Target: tail assembly chaperone E/41/14-like protein from Comamonadaceae, with the sequence MSTSTATPSAVPSADVTADSTPAAELHPNTVVLDFPVMRGTETIKSVTLRKPNAGALRGIKLTELLQMDVGSLQLLLPRVTTPTLLRHEVEGLDPADLTALGTELVSFFVRRSIREEFQTT

Starting antibody Fv, with heavy (HC) and light (LC) chains each numbered sequentially: VH: QVQLVQSGAEVKKPGASVKVSCKASGYTFTDYGINWMRQAPGQGLEWMGWINTKSGKTTYADKFQGRVTFTLDTSISTAYMELSRLRSDDTAVYYCARRVDALLSALGLLTIWGQGTLVTVSS VL: DVVMTQSPLSLPVTLGQPASISCRSSQSKLDIPGAAFLHWYLQKPGQSPQLLIYLVRNRLSGVPDRFSGSGSGTDFTLKISRVEAEDVGVYYCMQASHSTLTFGQGTKLEIK

In silico complex, binder last:
């Protein structure tokens, strides 16, 4: 019990945090959108990403993608999403959703390198 | 094996400076940046900044700007952190850590950490 | 500057029970001027911090699958499905943005 946190913000216990969409209920590499994409009578609530191949990366600089460059994400996402997001739908994404999708894409490129960094010991 | 080994504990008086070393082994030193953190007794981790080991370019956290200096001696694969005008609230364990690969540097991922160096500032 | 706020700061847990740690970034999700990445570290007693989860939900090799990360925007969660004695320590979230790093205050997990 710490008086060192004298600032008055009451932080709730761990038990009050509800998980709205547990990862175990979704396909791997699936992002649940905070702001679903509206498509006619259908609503896209989540998007599954696949690992980009060389063709999907055409016109994309990996260094920019790894820095979450918005232009790079907008070019890449229509090529690697299920259901396929159209370019104008990607352009209309909430920034939090764009970032979540971008984080998942970056994960594809770094998992092996990070795993190998710890295996060299 | 990949490791970072830091210099030993230091006791300093207020107003003095301290210079902590961080020697890397098992990898090409200039391929990975070095970040510095500190941790006051019973407190959390605090990022102080980092140095690009290839270019020597430094980035300092605002709180430490003007008091901290990062330097390198690439001939011995060693990074240094010097903190000046020490105060008692600078008493902390200071850590260096390797920032992941230069291409992946934007991730800010700290994968290999030194063992820490206790700096005690007391009258 | 980004502030990362963790809750709770102290987390006593009975062995075998679940634990949940939240982390909130002050950086608005509407303000995306570049890369912003979220990671989780564990500092066991007497040790240097070690990486557990990178990029929100990727477990490092060797990290048990009872650990999971989730979240988006500014709100992130680390969960431990069944706490074991070896899980004791201080958990930190850390956000990397524009090459600057910000740690949360830490959550001290203890067995009660």
């Amino acid at each position: 019990m710490s008086t060192s946190t004298a600032t008055p913000s009451a932080v709730p216990s761990a038990d009050v945090t509800a998980d709205s969409t547990p990862a175990a209920e979704l396909h791997p590499n699936t992002v649940v959108l905070d702001f679903p994409v509206m498509r006619g009578t259908e609503t896209i609530k989540s998007v599954t990403l696949r690992k980009p191949n060389a063709g999907a990366l055409r016109g994309i600089k990996l260094t920019e993608l790894l820095q979450m460059d918005v232009g790079s994400l907008q070019l890449l996402l229509p090529r690697v999403t299920t259901p396929t997001l159209l370019r104008h739908e990607v352009e209309g994404l909430d920034p939090a959703d764009l970032t979540a999708l971008g984080t998942e894409l970056v994960s594809f490129f770094v998992r092996r390198s990070i795993r190998e960094e710890f295996q060299t010991t | 094996q990949v490791q970072l080994v830091q210099s030993g504990a230091e006791v300093k008086k207020p107003g003095a400076s301290v210079k902590v070393s961080c020697k890397a082994s098992g990898y090409t030193f200039t391929d990975y940046g070095i970040n510095w953190m500190r941790q006051a007794p019973g407190q959390g981790l605090e990022w102080m900044g980092w140095i690009n080991t290839k270019s020597g370019k430094t980035t300092y956290a605002d709180k430490f700007q003007g008091r901290v200096t990062f330097t390198l001696d690439t001939s011995i694969s060693t990074a240094y952190m010097e903190l000046s005008r020490l105060r008692s609230d600078d008493t902390a364990v200071y850590y260096c850590a390797r920032r992941v690969d230069a291409l992946l540097s934007a991730l800010g991922l700290l994968t290999i950490w030194g063992q820490g160096t206790l700096v005690t500032v007391s009258s | 500057d980004v502030v990362m706020t963790q809750s709770p700061l102290s987390l006593p847990v009975t062995l075998g029970q679940p634990a949940s740690i939240s982390c909130r970034s002050s950086q608005s999700k509407l303000d995306i001027p570049g890369a912003a990445f979220l990671h989780w570290y564990l500092q066991k007693p007497g040790q240097s911090p070690q990486l557990l989860i990178y990029l929100v939900r990727n477990r490092l090799s060797g990290v048990p699958d009872r650990f999971s990360g989730s979240g988006s925007g500014t709100d992130f969660t680390l969960k431990i499905s069944r706490v074991e004695a070896e899980d004791v320590g201080v958990y930190y979230c850390m956000q990397a943005s524009h090459s600057t790093l910000t740690f949360g205050q830490g959550t001290k997990l203890e067995i009660k």

All structures and effects here were computed rather than measured, by comparing the predicted interfaces of the designs.

In round 1, HC L103V/A106R made predicted binding much weaker than for the starting design, the first reference. In CDR-H3, L103 had rested against target T63, and A106 had grazed target L66 and Q67. The variant could not be placed reliably, so a shortened hydrophobic contact and a crowded arginine were only possible explanations.

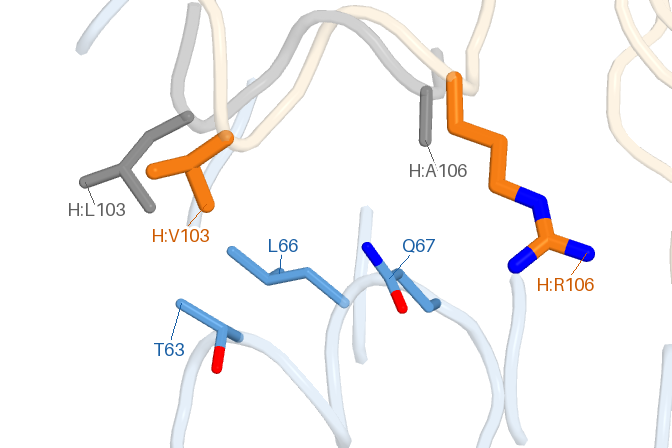
HC L103V/A106R beside target T63, L66 and Q67, with old side chains in gray, new ones in orange and target residues in blue. Only one of the repeated predictions is pictured each time, with dashes for its possible hydrogen bonds; the text goes by what most predictions agree on, which may be fewer bonds.

Round 2 tried LC F37L/R57P, and predicted affinity fell sharply. F37 in CDR-L1 had packed against target M68 and V106, while R57 in CDR-L2 had formed a salt bridge with target E104 and a hydrogen bond to the target T30 backbone. Proline can supply neither bond, though the variant's binding mode was too uncertain to show what went missing.

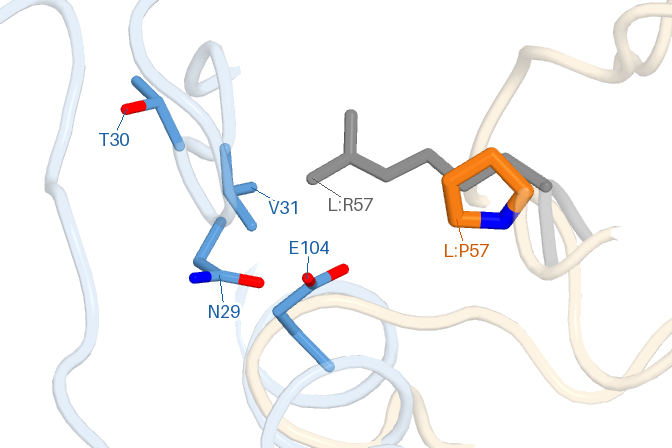
LC R57P laid onto the earlier design's pose, with target N29, T30, V31 and E104.

LC A35Q/R57T, in round 3, was expected to hurt. Glutamine in CDR-L1 only brushed target Q67, as alanine had. The short, neutral threonine lost the bonds to target T30 and E104, the likelier cause. The binder also shifted, and LC F37 left target V106.

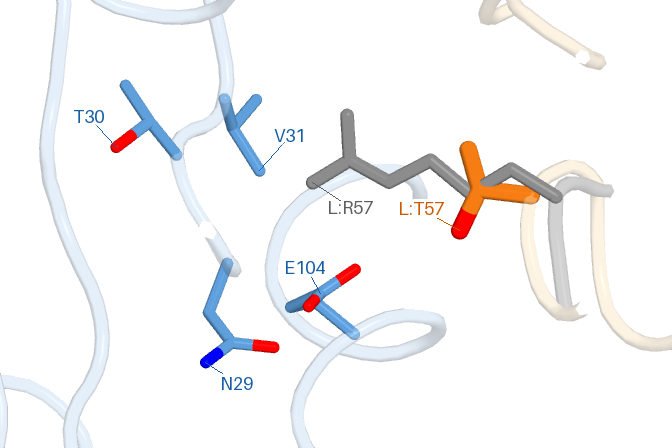
LC R57T near target N29, T30, V31 and E104.

With HC D101P and LC L60F in round 4, predicted affinity rose, and this design became the reference. The CDR-L2 leucine had touched target F118, whereas the larger phenylalanine covered both I114 and F118, plausibly a better match for that hydrophobic helix face. HC position 101 had no lasting contact either way, but proline may have stiffened CDR-H3. The gain came although HC L104 and L109 lost their packing on target V110 and I114, and HC T111 its hydrogen bond to target E117.

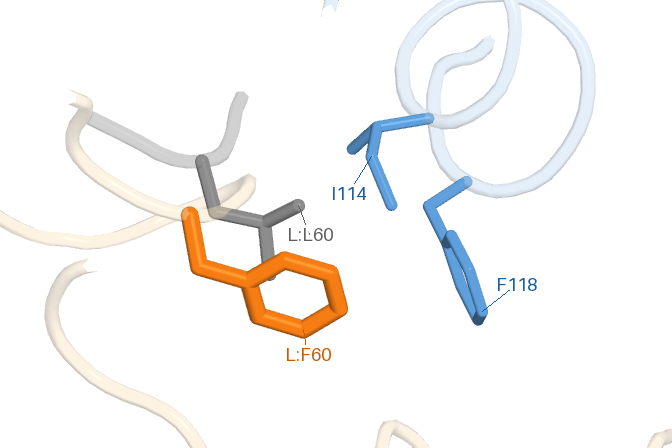
LC L60F with target I114 and F118.

Round 5 introduced HC T111W and LC P33W, and predicted binding was far weaker. In CDR-H3, tryptophan extended threonine's contact with target F118 to S113 and I114. In CDR-L1, it gave up proline's faint contact with target M68 and V70. The binder moved, breaking the hydrogen bond from LC S72 to target D34, which suggested that the added bulk displaced other parts of the interface.

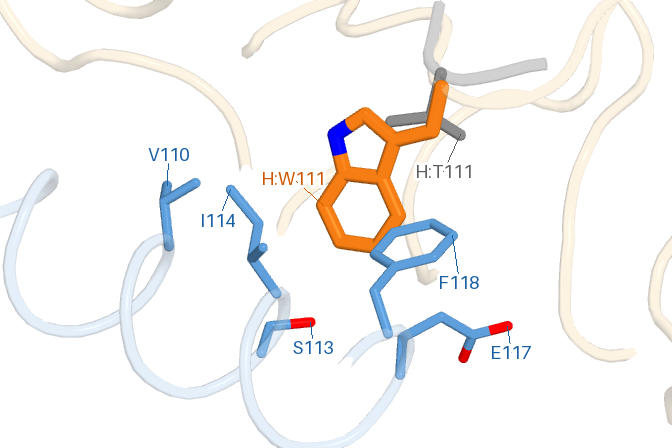
HC T111W among target V110, S113, I114, E117 and F118.

In round 6, LC P33L/R57S/S99G lowered predicted affinity. None of the new residues held a contact with the target. P33 had been marginal and S99 in CDR-L3 unengaged, so losing the arginine's links to target T30 and E104 was the most plausible cost.

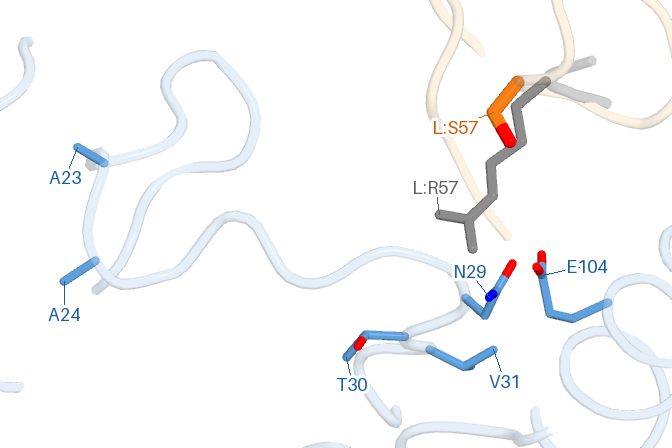
LC R57S with target A23, A24, N29, T30, V31 and E104.

Round 7 combined HC T111A with LC R57D/S61V and gave weaker predicted binding. Alanine still reached target F118, but aspartate put a negative charge beside target E104, probably turning attraction into repulsion. Valine, lacking a hydroxyl, also lost the hydrogen bond from LC S61 to the target F118 backbone.

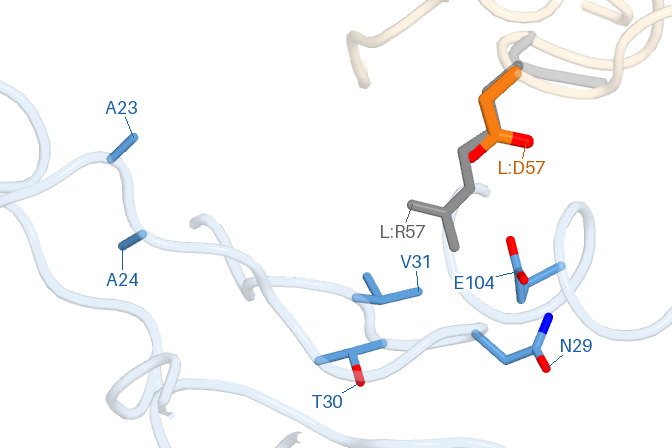
LC R57D with target A23, A24, N29, T30, V31 and E104.

HC L103I and LC F37I, the changes of round 8, were expected to hurt badly. The leucine had packed against target T63 and L66, while isoleucine only skimmed L62 and L66. LC I37 kept target M68 but traded V106 for Q67. Both sites stayed hydrophobic, so shape and reach appeared to matter, with β-branched side chains perhaps fitting poorly.

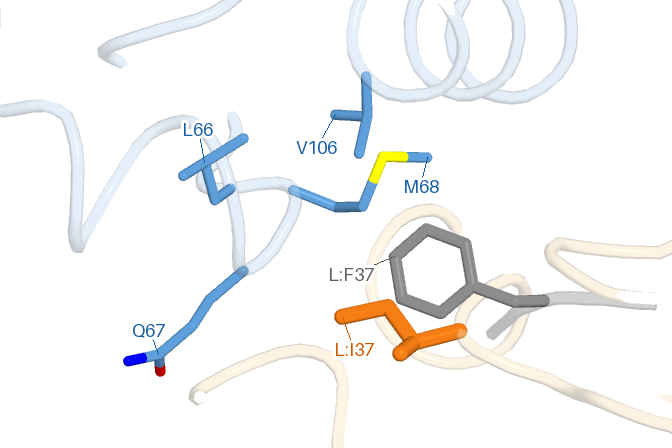
LC F37I beside target L66, Q67, M68 and V106.

After HC Y32L and LC L55I/R57S in round 9, predicted affinity fell steeply. Y32 in CDR-H1 had only grazed target E117, but L55 in CDR-L2 had nestled against target T103, V106, S107 and V110. No dependable arrangement emerged for the variant. Reshaping that central contact may have compounded the loss of the arginine.

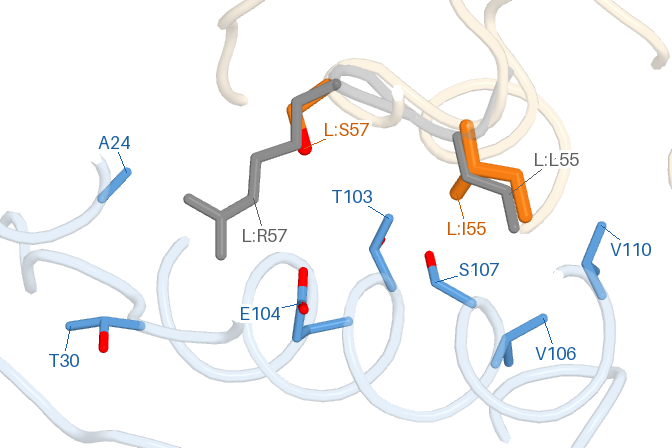
LC L55I/R57S with target A24, T30, T103, E104, V106, S107 and V110.

Round 10, HC T111I with LC N58H/T100R, left predicted binding about the same, and the reference was kept. Isoleucine preserved the contact with target F118. Histidine in CDR-L2 retained asparagine's hydrogen bonds to target S107 and R111 and also bonded to E104, while LC position 100 stayed off the target. The contacts did not explain why the added bond brought no net gain.

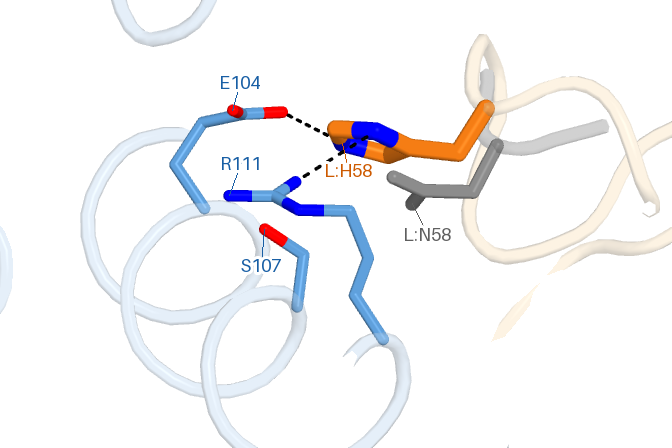
LC N58H with target E104, S107 and R111.

LC G34Q/R57L made predicted binding much weaker in round 11. Glutamine in CDR-L1 formed a hydrogen bond to the backbone of target Q67, a residue glycine had merely brushed. Leucine, however, could not replace the arginine's polar bonds to target T30 and E104, and LC L55 slipped off target T103. These losses probably outweighed the new bond.

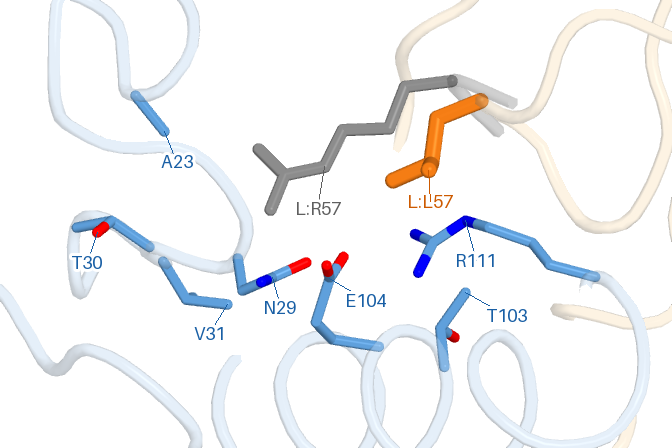
LC R57L near target T30, T103, E104 and R111.

In round 12, HC R98K with LC V56L was expected to hurt. Lysine in CDR-H3 kept the salt bridge to target E117, and leucine in CDR-L2 sat more firmly on target T103 than valine had. LC A35 lost target Q67, but the contacts offered no clear explanation.

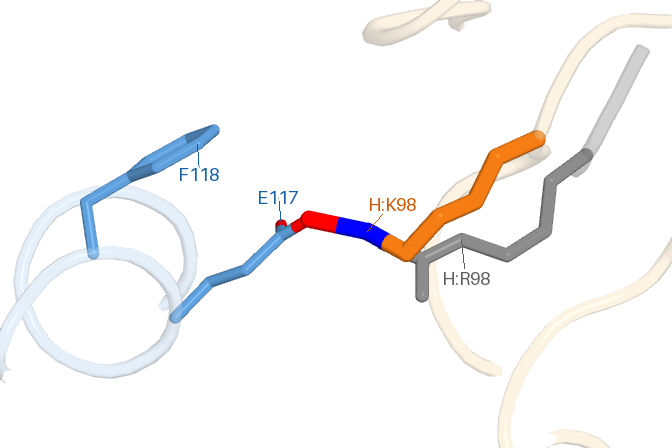
HC R98K with target E117 and F118.

Round 13 paired HC I112V with LC Y54W, and predicted affinity fell. Valine in CDR-H3 still met target F118. The framework tryptophan kept tyrosine's contacts with target V110, R111 and I114 and added S107, while LC N58 lost its hydrogen bond to that serine. The larger ring may have crowded out a useful polar contact.

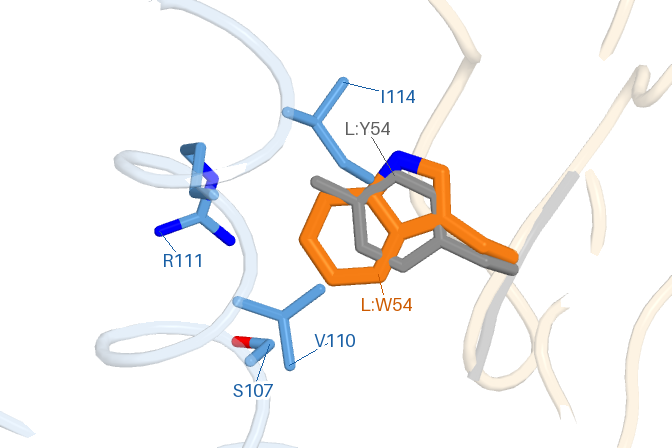
LC Y54W with target S107, V110, R111 and I114, the old binder laid onto the new pose.

HC V100L/L104F/A106P/T111I, in round 14, gave stronger predicted binding and became the reference. HC L104 had reached only target L66, whereas phenylalanine spanned L66, F109, V110 and S113. Proline firmed up the contact with target Q67, isoleucine touched target I114 as well as F118, and HC L100 just reached target V110. The aromatic ring bridging hydrophobic helix surfaces was a plausible contributor, although no change was tested alone.

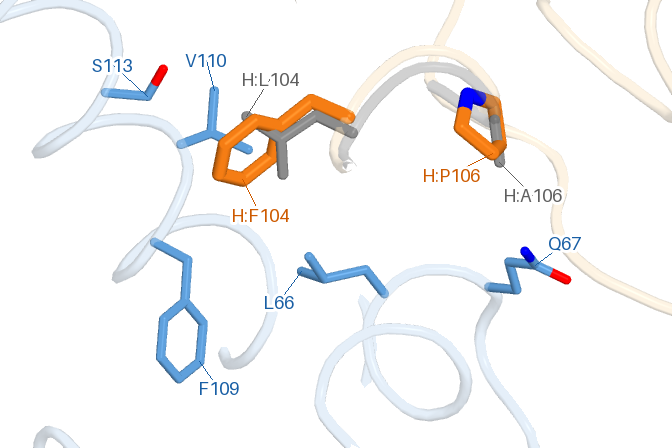
HC L104F/A106P with target L66, Q67, F109, V110 and S113.

With LC A36S/F37R/R57D in round 15, predicted affinity dropped far below the reference. Serine came lightly against target T99 and T103, arginine exchanged the ring's packing on target M68 for a hydrogen bond to the Q67 backbone, and aspartate again faced target E104. The binder shifted, separating HC L107 from target V110 and LC L55 from target T103. Repulsion and lost hydrophobic packing probably both contributed.

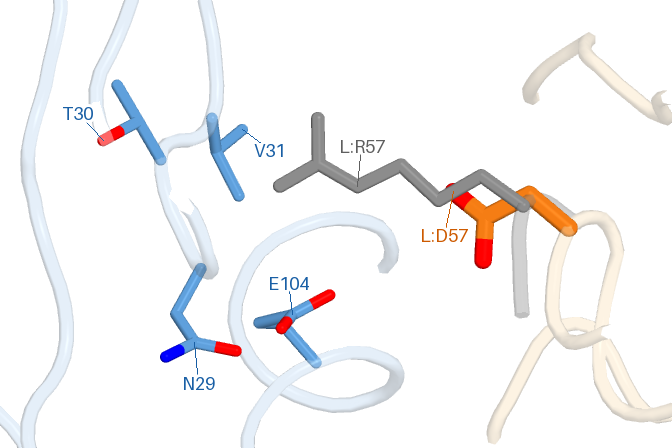
LC R57D beside target N29, T30, V31 and E104.

Round 16 brought LC P33L/G34Q/A36G, which was expected to help and was carried forward. Leucine settled against target L98 and T99, where proline had made no lasting contact. Position 34 still only brushed target Q67, and G36 came close to target T99 and T103, perhaps letting CDR-L1 lie more snugly. P33L and G34Q had appeared in the setbacks of rounds 6 and 11, but on an earlier reference and alongside the loss of LC R57.

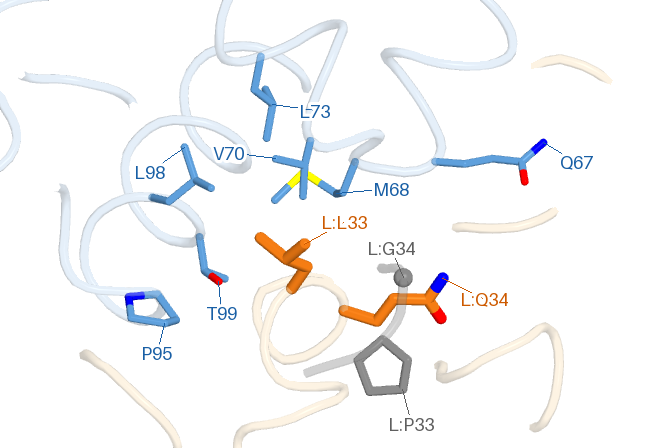
LC P33L/G34Q with target Q67, M68, V70, L73, P95, L98 and T99, the old binder laid onto the new pose.

The round 16 design was the best overall, with far stronger predicted binding than the start and a confidently modelled interface. It carried HC V100L/D101P/L104F/A106P/T111I and LC P33L/G34Q/A36G/L60F.

Final sequence: VH: QVQLVQSGAEVKKPGASVKVSCKASGYTFTDYGINWMRQAPGQGLEWMGWINTKSGKTTYADKFQGRVTFTLDTSISTAYMELSRLRSDDTAVYYCARRLPALFSPLGLLIIWGQGTLVTVSS VL: DVVMTQSPLSLPVTLGQPASISCRSSQSKLDILQAGFLHWYLQKPGQSPQLLIYLVRNRFSGVPDRFSGSGSGTDFTLKISRVEAEDVGVYYCMQASHSTLTFGQGTKLEIK

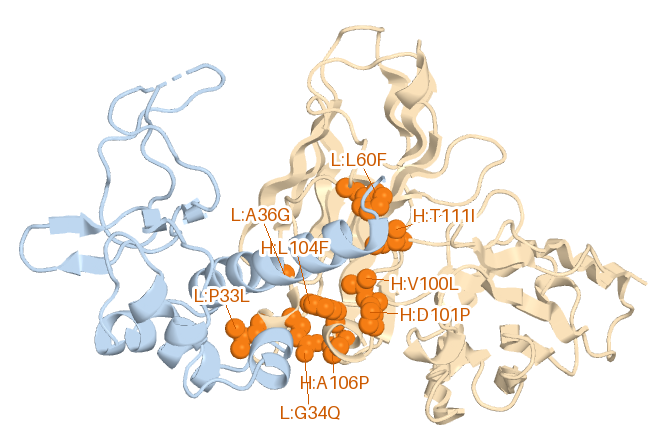
The final complex, with the target in pale blue, the binder in pale orange and side chains that differ from the start as orange spheres.

The predictions favored broad hydrophobic coverage of the target's helices. In CDR-H3, that meant leucine at HC 103 against target L62, T63 and L66, an aromatic ring at HC 104 between target L66, F109 and V110, and aliphatic side chains at HC 107, 111 and 112 along target V106, V110, I114 and F118. LC Y54, L55 and F60 covered the stretch from target T103 to I114, LC F37 lay on target M68, and LC I32 and L33 extended the interface to target P95, L98 and T99.

They also favored matched polar partners: LC R57 for target E104 and the T30 backbone, HC R98 for target E117, a hydrogen-bonding side chain at LC 58 for target S107 and R111, and LC S72 for target D34. Every variant that replaced LC R57 or F37 had weaker predicted binding. Other choices to avoid were an acid near target E104, β-branched residues at HC 103 or LC 55, and tryptophan at HC 111, LC 33 or LC 54. Because changes always came in groups, these single-position preferences remained inferences.